A minibinder against a Variovorax hemerythrin-like protein

The target was a hemerythrin-like metal-binding domain protein from an unclassified Variovorax.

Target sequence: MSDPIVLGYREMDVVHAEFDELLASAVSSDDDELAQKLDCLVEHLKLHFAMEEEWMLEGDFPPRECHAAEHAAVLQSAAEVQPMVARGNLHVGRSFIRALANWFPPHATHLDSALAAWMCKRQSGGKPLVFHRRIASID

Starting binder: MSKKEKLESFKEFFKEVKKFNKEDFEELFRELFEDDEDDDEEDEEEEEEKFKKFLKKFQDHMLHFMGIMLELNLEILKSLD

The two are predicted to dock like this:
Amino acid sequence: MSDPIVLGYREMDVVHAEFDELLASAVSSDDDELAQKLDCLVEHLKLHFAMEEEWMLEGDFPPRECHAAEHAAVLQSAAEVQPMVARGNLHVGRSFIRALANWFPPHATHLDSALAAWMCKRQSGGKPLVFHRRIASID
Amino acid sequence: MSKKEKLESFKEFFKEVKKFNKEDFEELFRELFEDDEDDDEEDEEEEEEKFKKFLKKFQDHMLHFMGIMLELNLEILKSLD
């Protein structure tokens, strides 16, 4: 009996948990900490998105362009916001962090969960979990 | 970055987001919810309704994302020049 294949799903859960931790730290940061917390968060996002995009290419995930476009937009905004924060514009940094907090839950719920399900199905040879039939559509 | 350059960058962003491809989501739906494994005799109209609900979740998310990015990019624009 082989163990369940959860490598792609498990790694996604790990990086999502790290994002949540870094986001919470950035949300609660004081003004002196903001630039450093933002930089840590953005570094995480770069690695997080690269991992997911590698999975999308390896798995031939059908809406990978749509998924990657969200990642690219977030990183483009991060690249613009970071130097503004470094020059003292803390308001735009707080706006970016708020945007991430609003963006991530539905991104994870809809796009990342679909990617995880896609990867699990391809790795398990088409033997999906029960939620695959009706529970996913109730979402 | 100038406001003009930012506006051009944002126009390119919306152009990429508009590449929403219904066929990609149809392929995803078929793989995740394979109805030819299903003994239920669902008719074609019932399957189309399930796909419409599936697709609407992604369309609603896309609109939500565009709203978030618009709001953020307006804040960035206010910070330029």

All structures and outcomes described here are computed predictions, untested by experiment.

The first mutant was S9→I + E31→I + E75→K. Binder S9 had grazed target Q76 and E80, E31 had met target W118 and formed a backbone hydrogen bond with K121, and E75 had hydrogen-bonded to target H91. The mutant performed about as well as the start in silico and was not kept. I31 still touched W118, but both hydrogen bonds disappeared, suggesting that neither was essential.

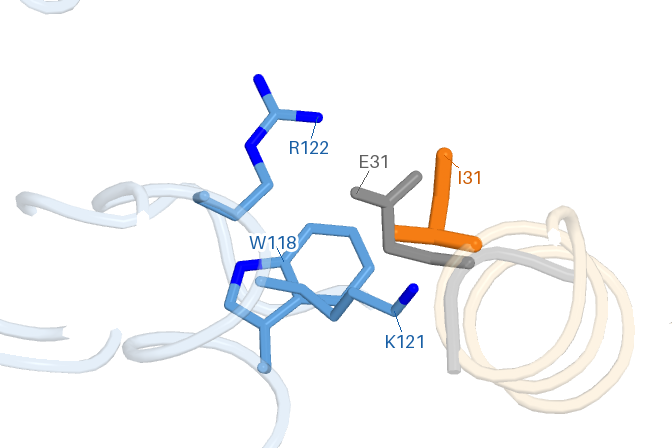
E31→I beside target W118 and K121, with the old side chain gray, the new one orange and target residues blue. The close-ups each come from a single predicted structure, whose polar contacts are dashed; the text follows the consensus of the predictions, so the two can differ.

In F13→M + F25→W + M62→R, the original F13 had rested on target A73, F25 on target P63 and C66, and M62 lightly on target C66 and E70. This mutant outperformed the start in silico and became the best design so far. M13 reached target Q76 as well as A73, W25 lay against P63, and R62 found no lasting partner. Binder S9 gained a hydrogen bond to Q76, so a closer fit of the first helix may have helped.

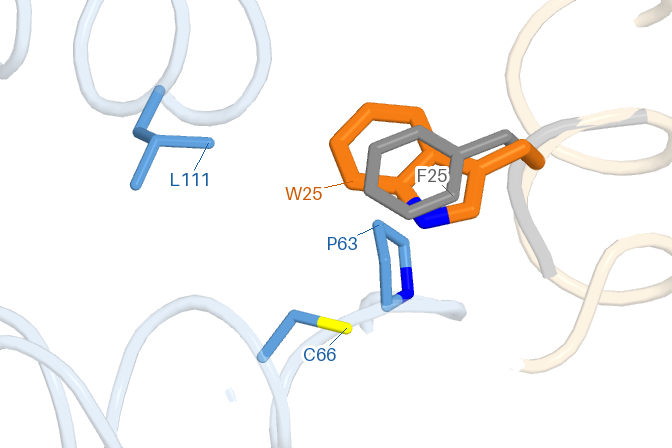
F25→W near target P63, C66 and L111.

Next came K57→Q + H61→I + E75→N + I76→W. Binder H61 had hydrogen-bonded to target E70 amid P106, H107, H110 and L111. K57 had touched target H110, E75 target H91, and I76 target S77, V81 and M84. The mutant was expected to be a much weaker binder, and no reliable complex emerged. Isoleucine cannot supply histidine's hydrogen bond, and tryptophan may have crowded the site of I76.

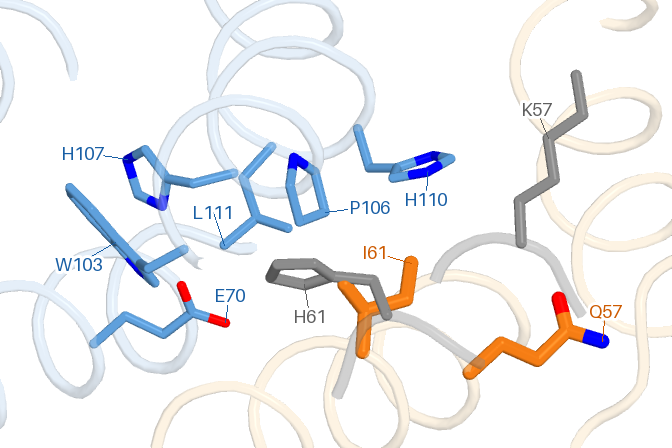
H61→I and K57→Q near target E70, H107 and H110.

E27→L + L28→F + E31→L + H61→L changed the same histidine along with the second helix, where E27 had touched target P62, L28 target F61, P63 and W118, and E31 target W118 and K121. It underperformed severely in silico, without a dependable binding mode. A nonpolar group beside the target's E70 carboxylate was again a plausible cause, though not an isolated one.

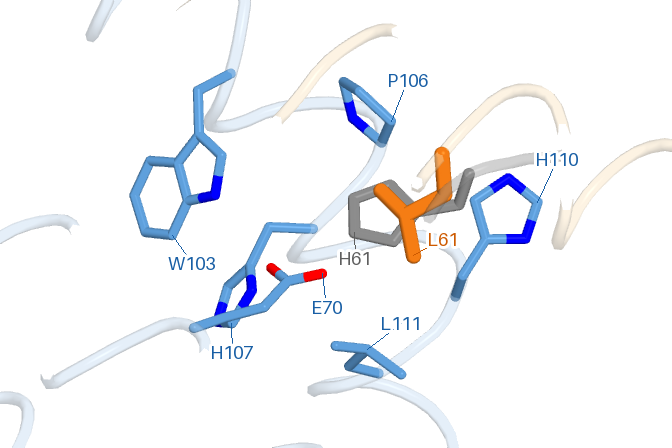
H61→L near target E70, P106 and H110.

K6→R + L28→D + E75→I altered the salt bridge from K6 to target E80, the nonpolar contacts of L28, and the bond from E75 to target H91. A far weaker binder was predicted. R6 kept the salt bridge, but the binder shifted, and D28 lay on target P62 and P63, away from F61 and W118. A short, charged side chain probably suited that aromatic patch poorly.

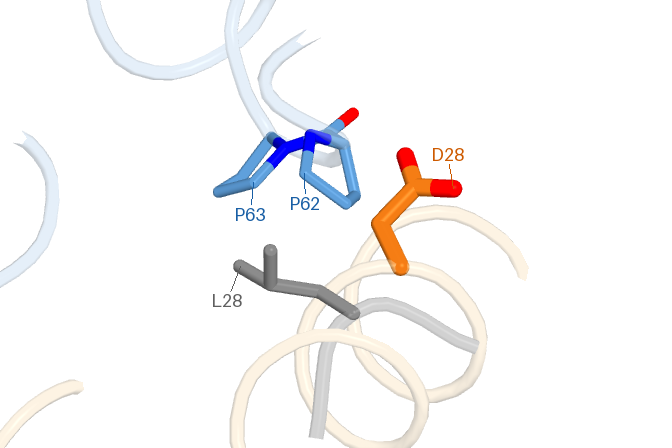
L28→D near target P62 and P63, with the old binder laid onto the new pose.

Before K57→I + F65→Q + E75→T, binder F65 had lain against target E70, A73, V74 and W103, with K57 on target H110 and E75 on target H91. The mutant matched the best design so far in silico, without replacing it. Q65 hydrogen-bonded to E70 and the W103 backbone, perhaps making up for the lost ring, while I57 and T75 only brushed the target.

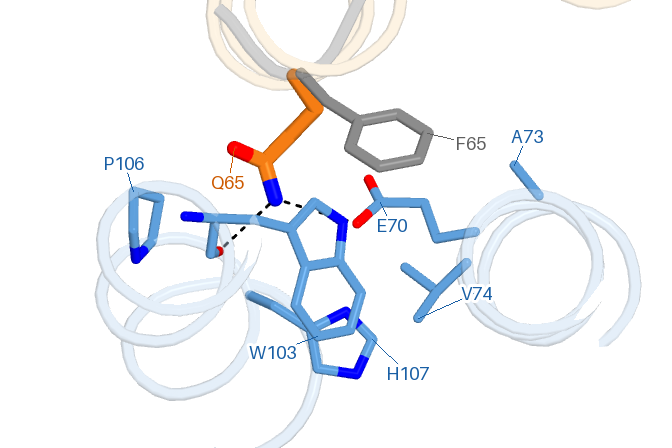
F65→Q near target E70, V74 and W103.

In F10→W + L32→V + L72→V + E75→K, the outgoing L72 had spanned target S95, F96 and A99. F10 had skimmed target Q76, L32 had touched target A117, and E75 had bonded to target H91. This mutant underperformed in silico. V32 added target W118 and K75 hydrogen-bonded to S95, but V72 retained only F96. Since E75→K had been tolerated earlier, valine's shorter reach at 72 was a likelier cause.

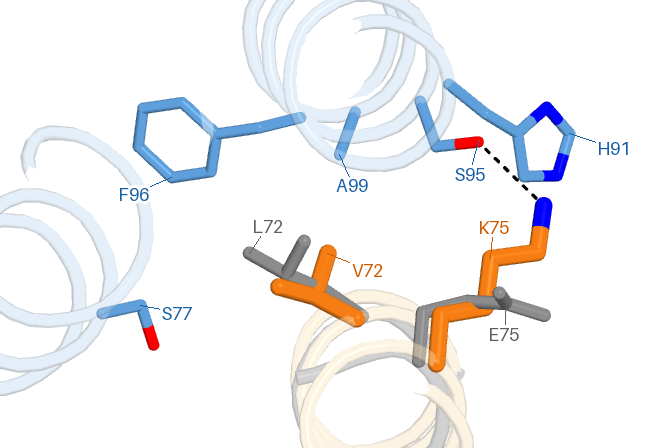
L72→V and E75→K near target H91, S95, F96 and A99.

F10→Y + K19→R + M69→A replaced residues with modest contacts: F10 had grazed target Q76, K19 had no steady partner, and M69 had touched target A73. The result was expected to bind much more weakly, and it could not be placed reliably on the target. Alanine may have left a cavity, but the contacts did not explain so large an effect.

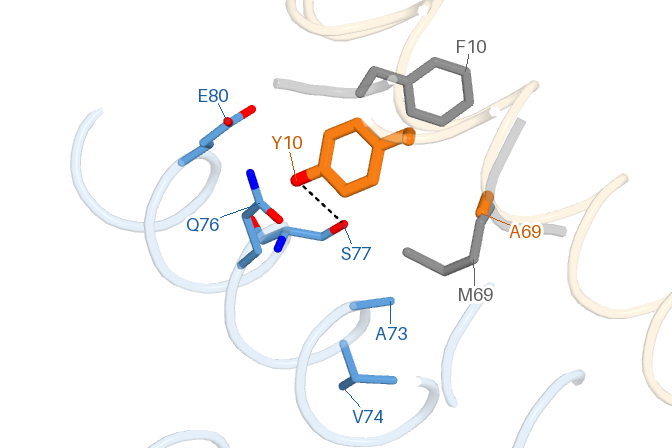
F10→Y and M69→A near target A73, V74 and Q76.

W25→V + H61→V + E75→Q + S79→Q changed the residues facing target P63, E70, H91 and N89, respectively. It underperformed by a wide margin in silico. V25 lost touch with the target, and V61 kept target P106, H110 and L111 but gave up E70 and H107. New contacts from Q75 to target S95 and from Q79 to target V92 apparently could not compensate.

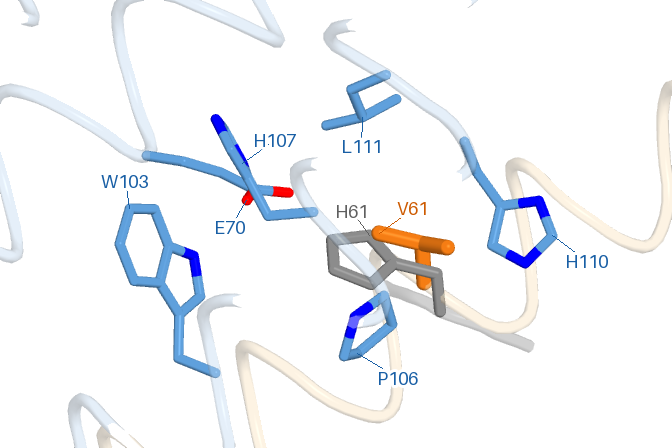
H61→V near target E70, P106, H110 and L111.

In M13→T + E31→Q + H61→F, the old residues had touched target A73 and Q76, target W118 and K121, and the site around target E70, respectively. The mutant was expected to be a weaker binder. T13 lost Q76, Q31 held only W118, and the new phenylalanine touched just target P106 and H110. An aromatic ring without polar atoms seemed an incomplete substitute for histidine.

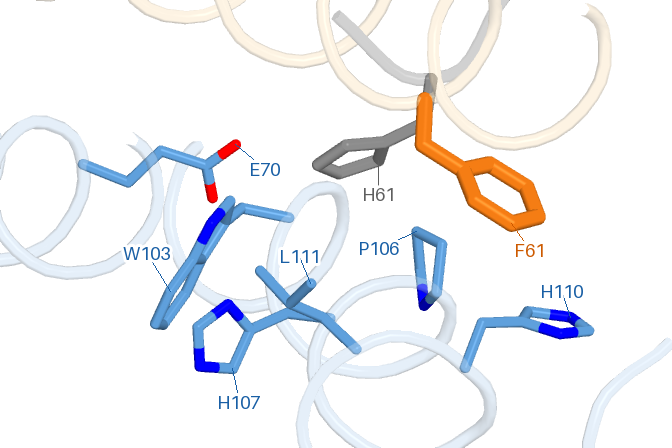
H61→F near target E70, P106 and H110.

E31→Q + L32→Y + H61→W + E75→W put larger aromatics where L32 had met target A117, H61 target E70 and H107, and E75 target H91, while also altering the contact of E31 with target W118. In silico it underperformed drastically and yielded no trustworthy complex. Tryptophan can donate a hydrogen bond, but it may have been too bulky for position 61.

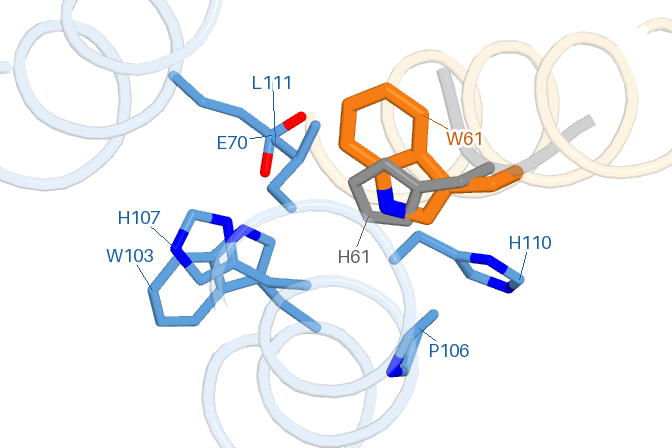
H61→W near target E70, W103 and H107.

F10→L + L28→F + F58→I + L80→I exchanged only nonpolar residues. Binder L28 had contacted target F61, P63 and W118, F58 target L111, L80 target M84, and F10, faintly, target Q76. Expected to be a stronger binder, this mutant became the best design so far. F28 added target P62 and A114, I58 moved to target H110, and L10 and I80 made little or no contact. The larger ring at 28 probably filled the aromatic patch better, which also suggested that L28→F had not caused the earlier setback alongside H61→L.

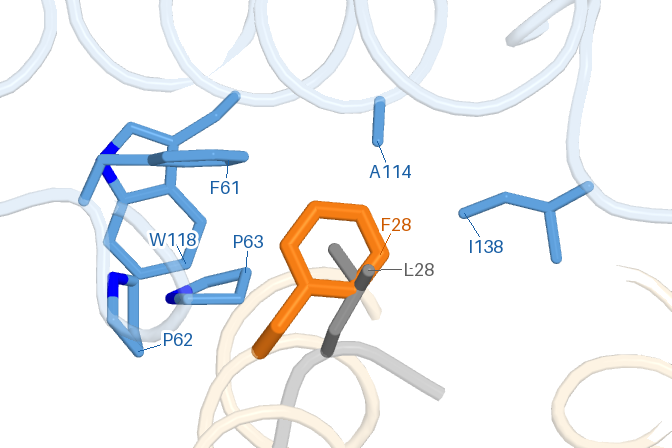
L28→F among target F61, P62, P63, A114 and W118.

Before S9→N + D24→W + F65→K, binder S9 had hydrogen-bonded to target Q76, D24 had touched target P62 and P63, and F65 had met target E70, A73 and W103. The mutant underperformed heavily in silico. N9 lost its bond, while W24 spread onto target E65 and C66. K65 formed a salt bridge with E70, but binder H61 lost its contact with that glutamate, so the lysine may have displaced a more useful partner.

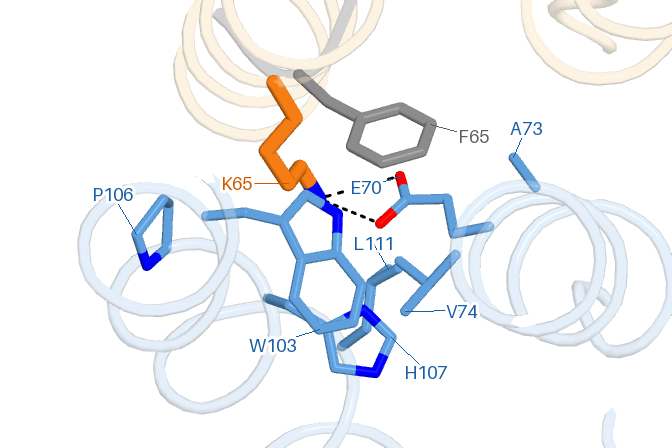
F65→K near target E70, W103 and H107.

M13→L + H61→S + E75→S again changed the residues facing target A73 and Q76, target E70, and target H91. Predicted binding was weaker. L13 held only A73, S75 scarcely met the target, and S61 touched only target H110. Binder R62 formed a salt bridge with E70, perhaps softening the loss, but serine seemed too small to fill the histidine's place.

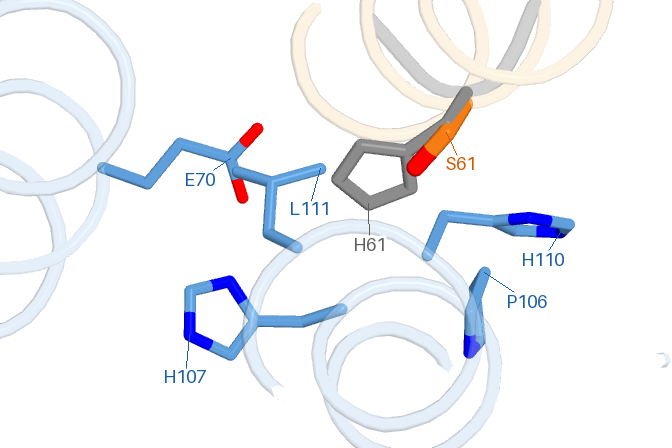
H61→S near target E70, H107 and H110.

In F65→K + L72→E + S79→Q, F65 had faced target E70 and W103, L72 target S95, F96 and A99, and S79 target M84 and N89. The mutant was expected to be a far weaker binder and had no credible docked arrangement. Charges had replaced nonpolar side chains along the third helix, and burying them was probably costly.

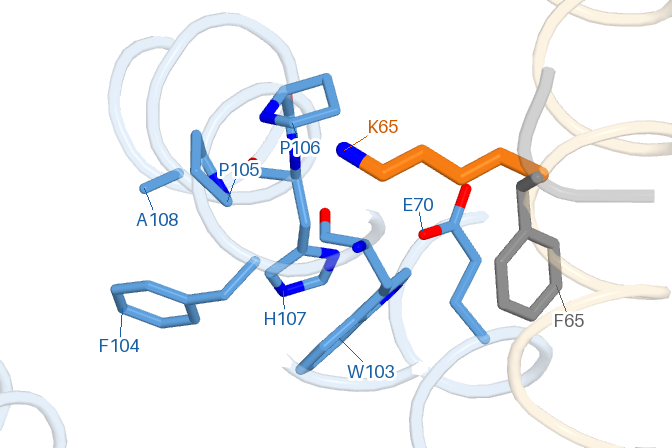
F65→K near target E70 and W103, with the mutant laid onto the earlier design's pose.

D24→N + E31→D + D35→A + N73→D redistributed acidic groups. Binder D24 had sat near target E65, E31 had touched target W118, D35 had no regular partner, and N73 had hydrogen-bonded to target S77. The mutant underperformed in silico. N24 and D31 gained backbone hydrogen bonds with target P62 and K121, respectively, but D73 lost the S77 bond and lay near target E80. That loss and the charge repulsion may have outweighed the gains.

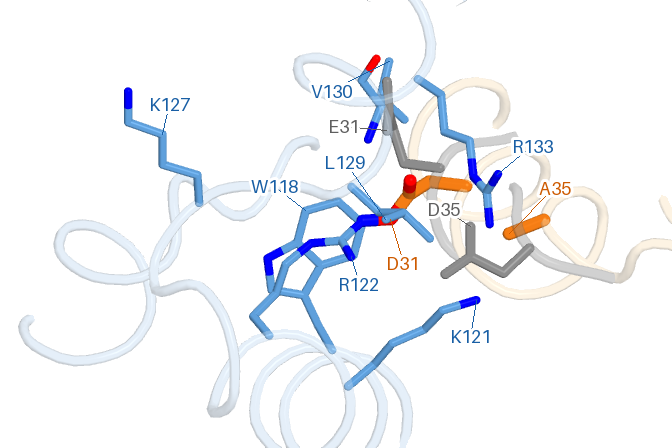
E31→D and D35→A near target W118, K121 and R122.

With S9→D + K57→H + H64→D, the outgoing S9 had bonded to target Q76, K57 had touched target H110, and H64 target P106. Little change in binding was expected, and the mutant was not kept. H57 stayed on H110, D64 lost contact, and D9 lay near the like charge of target E80. These positions appeared forgiving, although new contacts from binder F20 and R62 may have offset some losses.

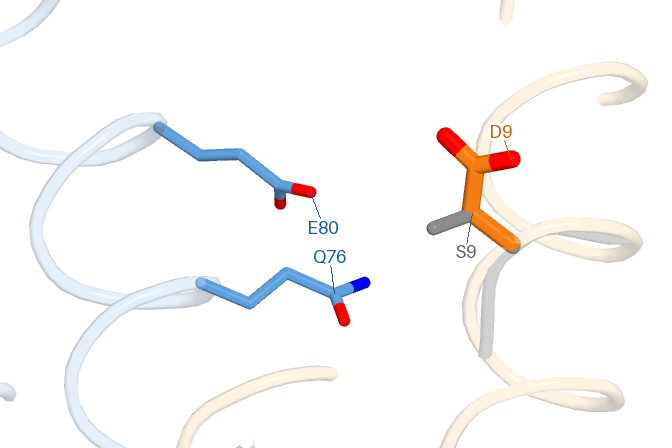
S9→D near target Q76 and E80.

The best design overall combined F13→M + F25→W + M62→R with F10→L + L28→F + F58→I + L80→I. It far outperformed the start in silico, with a confidently modelled interface.

Final binder: MSKKEKLESLKEMFKEVKKFNKEDWEEFFRELFEDDEDDDEEDEEEEEEKFKKFLKKIQDHRLHFMGIMLELNLEILKSID

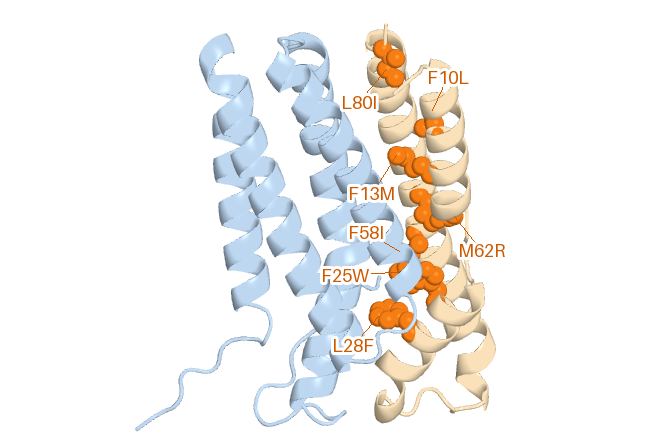
The final complex, with the target pale blue, the binder pale orange and side chains that differ from the start as orange spheres.

Because substitutions always came in groups, each position's role remained an inference. The predictions most consistently favored histidine at binder position 61, large enough to reach target P106, H107, H110 and L111 and able to hydrogen-bond to E70. Every mutant replacing it underperformed. Further along that helix, they favored an uncharged residue at 65, phenylalanine or glutamine, against target E70 and W103. They also favored keeping M69 on target A73, L72 on target F96 and A99, and I76 on target V81 and M84, with the polar N73 facing target S77.

On the second helix, the predictions favored aromatics, W25 and F28, over the target patch formed by F61, P62, P63, A114 and W118. On the first, they favored M13 against target A73 and Q76. Binder positions 9, 31, 57, 64 and 75 tolerated some change. The substitutions to avoid appeared to be charges at 28, 65 or 72, an acid at 73, and shorter side chains at 25, 69 or 72. Added salt bridges and hydrogen bonds did not rescue predicted binding when these central positions were disturbed.